An antibody Fv against a bacterial PemK/MazF family toxin

Our target is a PemK/MazF family toxin from a bacterial type II toxin-antitoxin system: MPSTTTYEFGNVLLVPFPLSDQSTNKKRPAVVISSGAYHQAHPDLILIAVTSQISTPRFGDLIIQDWQSAGLLKASMIKPAITTIEQKLVIRKLGTLQSSDQQDLHQLLQTILGI

Our starting binder is this antibody Fv: VH: EVQLVESGGGLVQPGGSLRLSCAASGFTFSNFEMNWVRQAPGKGLEWVGEISSKPGGYTTHYAESVKGRFTISRDDSKNSLYLQMNSLKTEDTAVYYCARDLVLPPEFLGPPEKKAPWGQGTTVTVSS VL: DIVMTQTPLSLSVTPGQPASISCKSSQSFKLSSVSIIVNWVLQKPGQSPQRLIYENSNRDSGVPDRFSGSGSGTDFTLKISRVEAEDVGVYYCMQEGIDYTFGQGTKLEIK

This is the structural model for those sequences.
Amino acid sequence: MPSTTTYEFGNVLLVPFPLSDQSTNKKRPAVVISSGAYHQAHPDLILIAVTSQISTPRFGDLIIQDWQSAGLLKASMIKPAITTIEQKLVIRKLGTLQSSDQQDLHQLLQTILGI
Amino acid sequence: EVQLVESGGGLVQPGGSLRLSCAASGFTFSNFEMNWVRQAPGKGLEWVGEISSKPGGYTTHYAESVKGRFTISRDDSKNSLYLQMNSLKTEDTAVYYCARDLVLPPEFLGPPEKKAPWGQGTTVTVSS
Amino acid sequence: DIVMTQTPLSLSVTPGQPASISCKSSQSFKLSSVSIIVNWVLQKPGQSPQRLIYENSNRDSGVPDRFSGSGSGTDFTLKISRVEAEDVGVYYCMQEGIDYTFGQGTKLEIK
């Protein structure tokens, strides 16, 4: 049964993440940063990358405080790698960032996008 | 030790109903997607459906062959997965397995065992 | 709807010899082309299924290194470099995506 799932800012998804050269079979968590209005008008999602390599955070990285409630199984952080994928390429919805992590993500985006 | 134990199989007439259970232990059940898979006698494996984790919102998906007749549910407080089977047909005769789904790649899995365990199966026979 | 086609459906191998099982996806795309994710599952006689390979090429914990998976796009292969008596059973490829789909199975026997 095809999914008619609607996506929202802060959803944590499992997607084929295209920033990995030639590793088309690798799937990674990513966080939705596009709006529901964008999703209604466009077949795409705008996503920001997630990594489990959290030992050396740099400018533009964001530690996810409540990764477990967000559907992750290991401590993770957001990296400032942003990409667009088609909504139909979503493999799974893993969860949603908790409100405090979403607030931190809003601040991150304002910082790194110059808005 | 991760364990999955199915129960509730038995003999039922066509048009009848049956409820299967899967008891889980050895892992944080609420964090994982769960699957039902069946195998008719002498046949291959057939996916029946899935239910997502608590963070995933408990969404369900079903194979076309069972949609509208089968319902997957879970009770995380009891570490239990269920399959409600209604309007049973003879082609539903099978061994039914529950299985834990490890969707995330290994770098996103914790130190616990990374296997995708299956239960031992429970037999459902639908015949007149 | 993705259909997974395995070849061969039956394989009889002398112990110590290699074996190879092919799995081809119909690659049903709803919107765009994406490499599918394939797992390999073994069901030994009288036992529950167990996963051997996940995400095309990664061995599960405890799986001997004589098992290897490869492939991308629509063509995937499971290889056993040296078949042992304990390897008998039915091997399934399984597509993992929006829906899950098993191949028909390949029965591996020892000569």

The site runs across several of the toxin's strands and the neighbouring loops, mixing hydrophobic residues such as P29, L73 and L94 with the positively charged K27, R28 and R92. Numbering is sequential along each chain and follows no antibody scheme. Every structure and binding outcome here is predicted, not measured. We compare each variant with the parent sequence, meaning the best design so far.

Adding heavy-chain F108Q to the binder should make binding far weaker. In the parent sequence, this CDR-H3 phenylalanine lies against the toxin's P29, V50, T51 and S52. With glutamine, the model cannot place the antibody reliably. A flexible polar side chain is presumably a poor substitute for a broad ring.

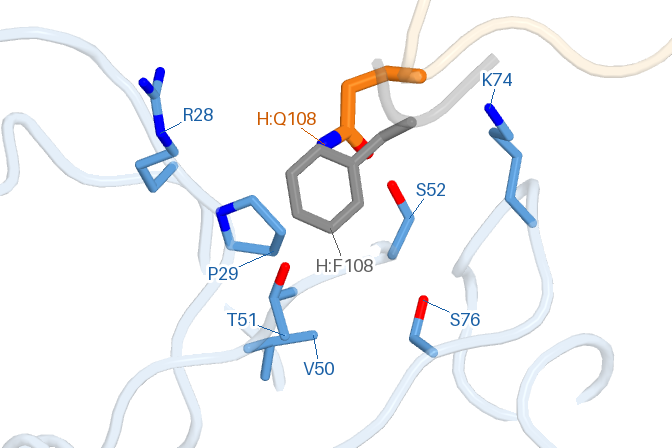
Heavy-chain F108Q is shown near toxin P29, V50, T51 and S52, with the old side chain gray, the new one orange and the toxin's residues blue. In every panel, a dashed line is a polar contact in that particular model; some don't hold up in repeat predictions, and the text doesn't count them.

Following heavy-chain F108I + light-chain D99Y, the binder is predicted to bind far more weakly. Again no dependable complex emerges. Light-chain D99 has no lasting contact to lose, so suspicion falls on the missing ring, although this pair cannot separate the two changes.

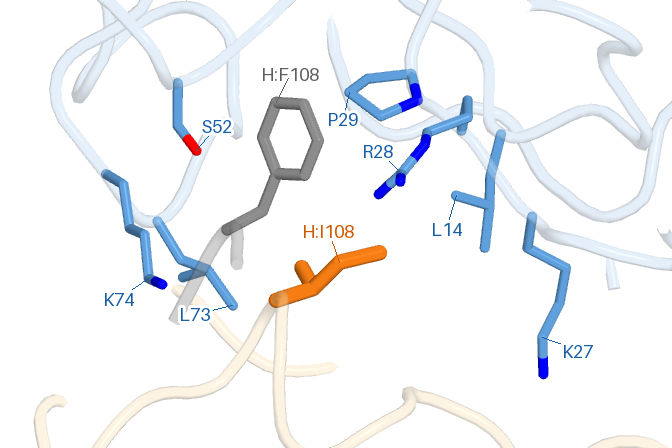
Heavy-chain F108I is shown near toxin R28, P29, S52 and L73.

Per the model, light-chain I37F probably enhances recognition of the target. Both side chains at this CDR-L1 position rest against toxin K27. A ring may cover the lysine's hydrocarbon stem more fully, but the contacts alone do not explain the gain. We carry this change forward.

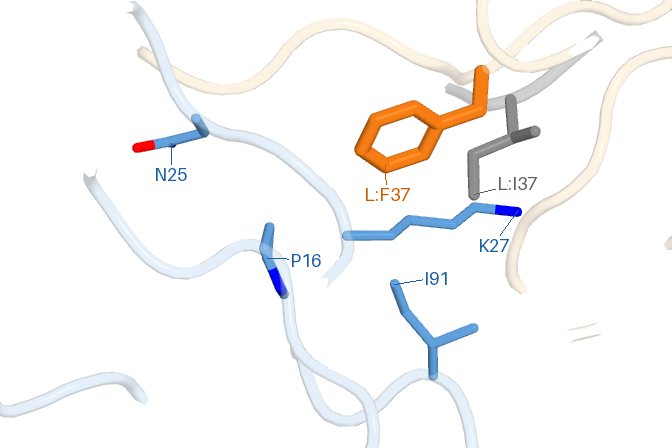
Light-chain I37F is shown near toxin P16, N25, K27 and I91.

Introducing heavy-chain L104S should weaken binding. The leucine, in CDR-H3, meets toxin L73 and L94, whereas serine holds on to nothing. Neighbouring heavy-chain V103 gains a backbone hydrogen bond to toxin K27, apparently too little to repay the lost hydrophobic contact.

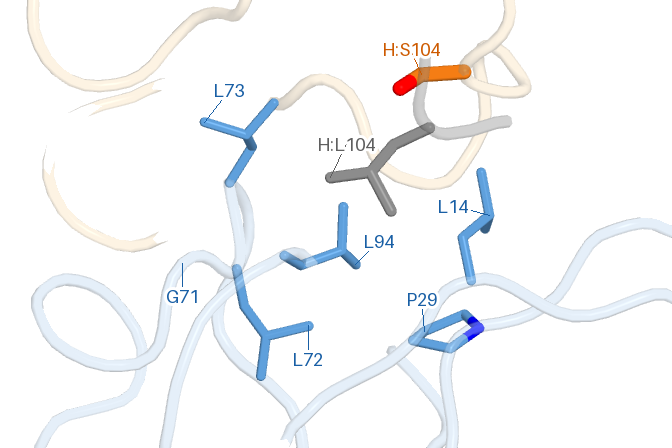
Heavy-chain L104S is shown near toxin L14, P29, L73 and L94.

After heavy-chain V103G, the antibody is expected to bind more weakly. Valine leans on toxin R92; glycine gives that up and makes a backbone hydrogen bond to toxin K27. Heavy-chain P105 and light-chain E96 also reach that lysine, while light-chain F29 leaves toxin L89. Lost packing and a looser loop are both plausible costs.

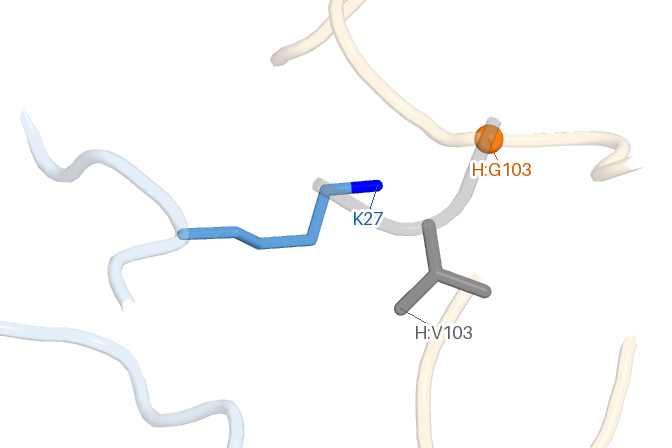
Heavy-chain V103G is shown near toxin K27, with the old binder laid onto the new pose.

The model suggests that heavy-chain P55L probably impairs recognition. In CDR-H2, leucine touches toxin S69 and G71 just as proline does. But the backbone hydrogen bond between heavy-chain G56 and toxin L94 disappears, as does the contact of light-chain F29 with toxin L89. Proline may be holding its loop in the shape that bond needs.

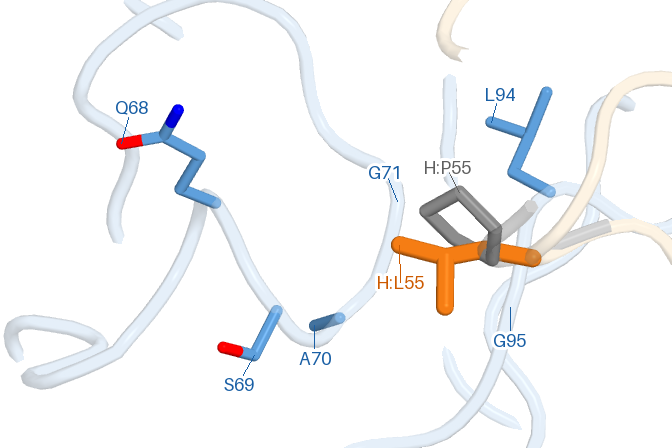
Heavy-chain P55L is shown near toxin S69, G71 and L94.

Putting heavy-chain L109E into the binder should make binding much weaker. This CDR-H3 leucine sits against toxin L73, while glutamate only grazes toxin K74. Heavy-chain P105 gains contact with toxin K27, but heavy-chain P55 loses toxin S69 and light-chain V34 loses toxin P16. We seem to have traded a hydrophobic contact for a charge without a firm partner.

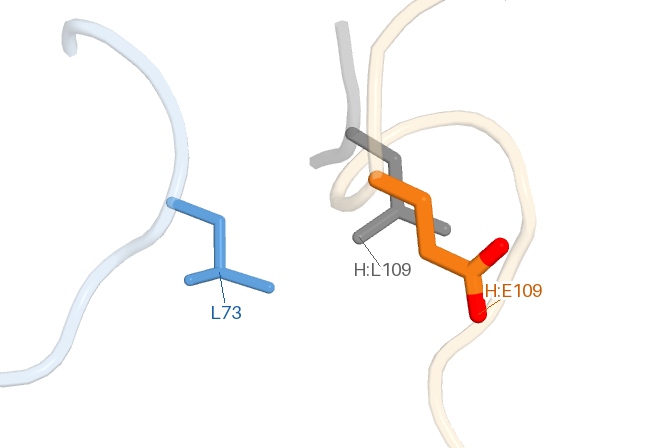
Heavy-chain L109E is shown near toxin L73.

With heavy-chain G56K, predicted binding is far weaker. This CDR-H2 glycine pairs its backbone with that of toxin L94, and with lysine the model finds no trustworthy arrangement. A long, positive side chain may be hard to fit so close to a strand bearing the toxin's R92 and K93.

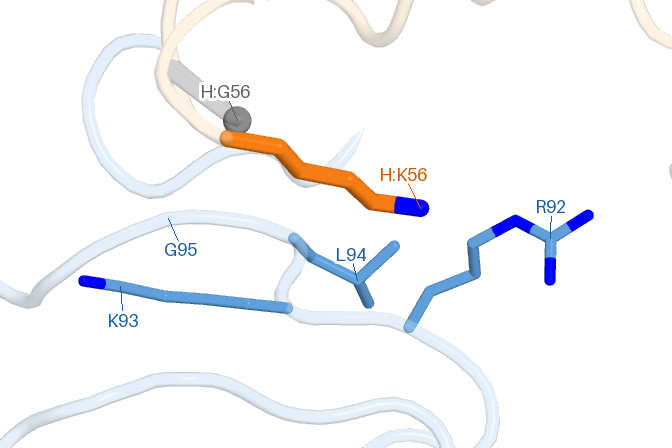
Heavy-chain G56K is shown near toxin R92, K93, L94 and G95, with the variant laid onto the earlier design's pose.

According to the model, heavy-chain D101L probably improves recognition. In the parent sequence, this CDR-H3 aspartate only brushes toxin R92, and leucine makes no persistent contact at all. Look instead at its heavy-chain neighbours: L102 now meets toxin R92, V103 leaves that arginine for a backbone hydrogen bond to toxin K27, and P105 reaches toxin L14, while L104 loosens from toxin L73. The benefit therefore looks indirect, through a resettled loop. This change joins the parent sequence.

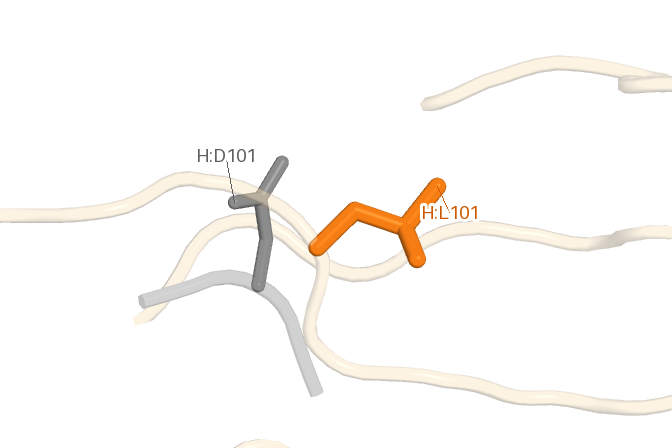
Heavy-chain D101L is shown with the old binder laid onto the new pose and no toxin residue close enough to draw.

Adding heavy-chain P105R should weaken binding. Proline rests on toxin L14, whereas arginine lies against toxin K26, bringing like charges together. Heavy-chain V103 loses its hydrogen bond, and heavy-chain F108 exchanges toxin V50 and T51 for R28. New CDR-H3 contacts with toxin K74 and P29 apparently do not offset the repulsion and displacement.

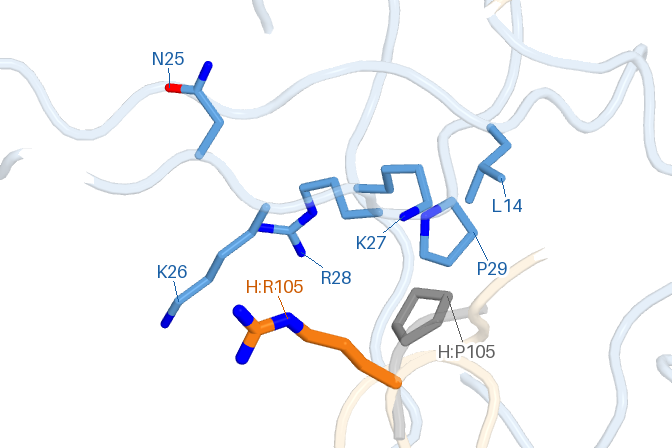
Heavy-chain P105R is shown near toxin L14, K26, K27 and R28.

Following heavy-chain G56A + light-chain I98K, the binder is predicted to bind more strongly. Alanine keeps the backbone hydrogen bond with toxin L94 and also nestles against that residue. In CDR-L3, lysine gives up isoleucine's contacts with toxin M1 and P2, hydrogen-bonds to the backbone of toxin V90, and retains the backbone bond to toxin R92. Either change could be responsible, and we keep both.

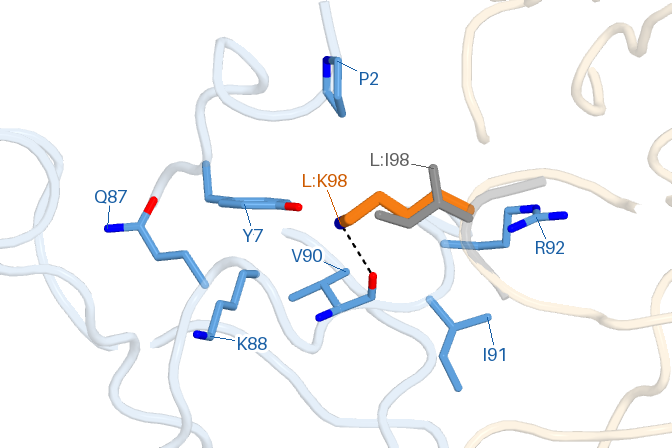
Light-chain I98K is shown near toxin P2, V90 and R92.

Per the model, heavy-chain P55K + V103D probably impairs recognition severely. Locally, things look attractive: lysine keeps toxin G71, adds S69 and bonds to the Q68 backbone, while aspartate adds a salt bridge to toxin K27. But light-chain E55 trades its own salt bridge with that lysine for a hydrogen bond to its backbone. Heavy-chain A56 loses its bond to toxin L94, and heavy-chain L109 leaves toxin L73. New contacts seem to displace more useful ones, though we cannot blame either change alone.

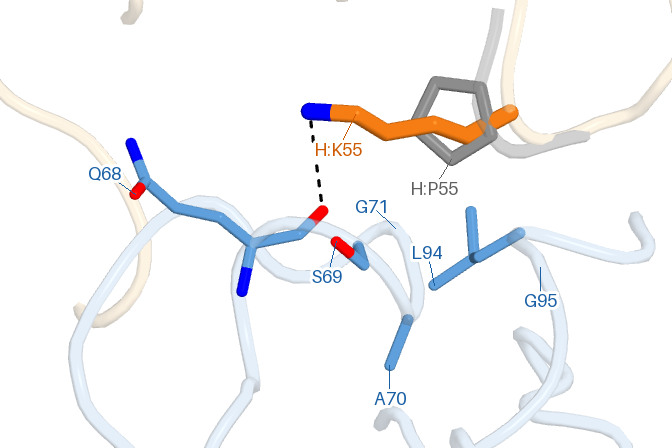
Heavy-chain P55K is shown near toxin Q68, S69, G71 and L94.

Introducing heavy-chain L104P should make binding weaker. By now the leucine only skims toxin L14, L73 and L94, and proline settles against L73 alone. These contacts do not clearly explain the loss; proline may constrain the loop unfavourably.

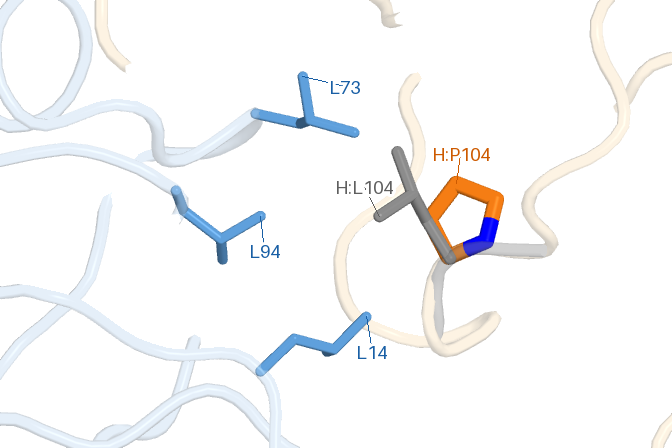
Heavy-chain L104P is shown near toxin L14, L73 and L94.

After light-chain D99G, the antibody is expected to bind about as strongly as before. Neither residue at this CDR-L3 position engages the toxin consistently. Adjacent light-chain K98 loses its hydrogen bonds to toxin V90 and R92, suggesting that they are dispensable here. The parent sequence stays as it is.

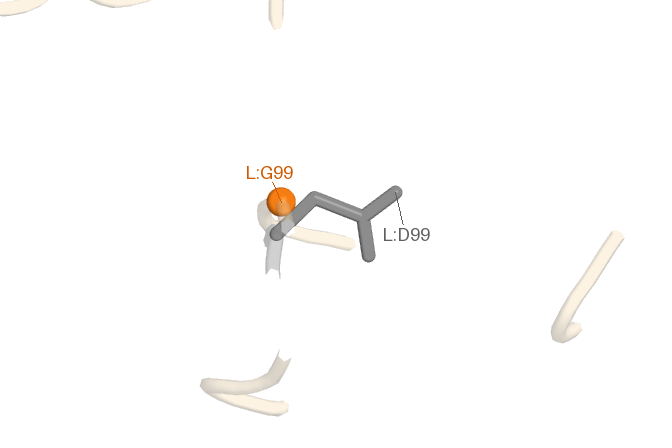
Light-chain D99G is shown with no toxin residue close enough to draw.

In the model, light-chain Y100F probably leaves recognition intact. This CDR-L3 tyrosine hydrogen-bonds to toxin R92, while phenylalanine, lacking the hydroxyl, scarcely reaches it. The arginine has other partners, including heavy-chain E33 and E50, which may explain the tolerance. We do not carry this change forward.

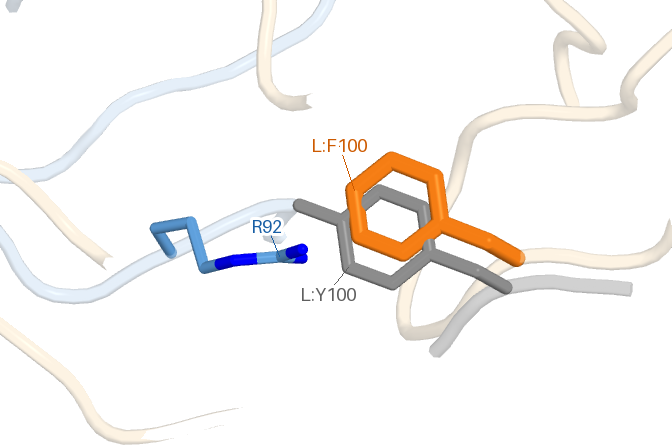
Light-chain Y100F is shown near toxin R92.

The best design overall therefore combines heavy-chain G56A + D101L with light-chain I37F + I98K. Its interface is confidently modelled, and it is predicted to bind far better than the starting Fv.

Here is its sequence: VH: EVQLVESGGGLVQPGGSLRLSCAASGFTFSNFEMNWVRQAPGKGLEWVGEISSKPAGYTTHYAESVKGRFTISRDDSKNSLYLQMNSLKTEDTAVYYCARLLVLPPEFLGPPEKKAPWGQGTTVTVSS VL: DIVMTQTPLSLSVTPGQPASISCKSSQSFKLSSVSIFVNWVLQKPGQSPQRLIYENSNRDSGVPDRFSGSGSGTDFTLKISRVEAEDVGVYYCMQEGKDYTFGQGTKLEIK

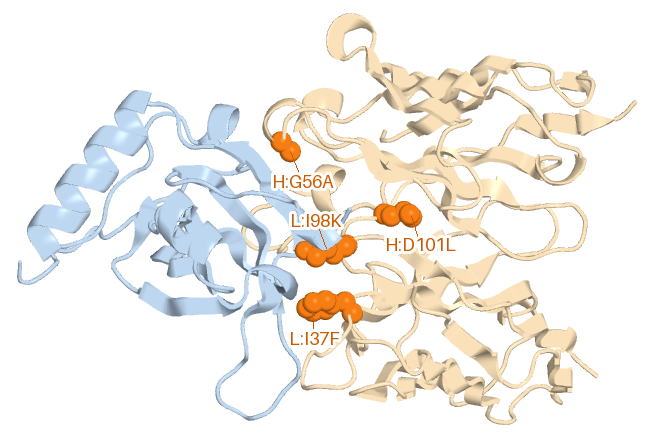
The whole final complex is shown with the toxin pale blue, the binder pale orange and the side chains that differ from the start as orange spheres.

So what does this toxin want from a binder? The predictions favor hydrophobic side chains along the heavy chain's CDR-H3: a ring at 108 against toxin P29 and V50 through S52, leucine at 109 against toxin L73, and proline at 105 by toxin L14. Leucine at 101, valine at 103 and leucine at 104 may serve partly by shaping that loop. In CDR-H2, they favor proline at 55 and a small residue at 56, preserving the backbone bond to toxin L94.

In the favored model, toxin R92 pairs with heavy-chain E33 and E50, and toxin K27 with light-chain E55 and E96, although no variant tests those acids directly. Beside that lysine, phenylalanine is preferred to isoleucine at light-chain 37, while light-chain 99 and 100 tolerate glycine and phenylalanine, respectively. The predictions discourage polar or charged replacements at the heavy chain's hydrophobic contacts, positive charge next to toxin K26, and a long, charged side chain at heavy-chain 56.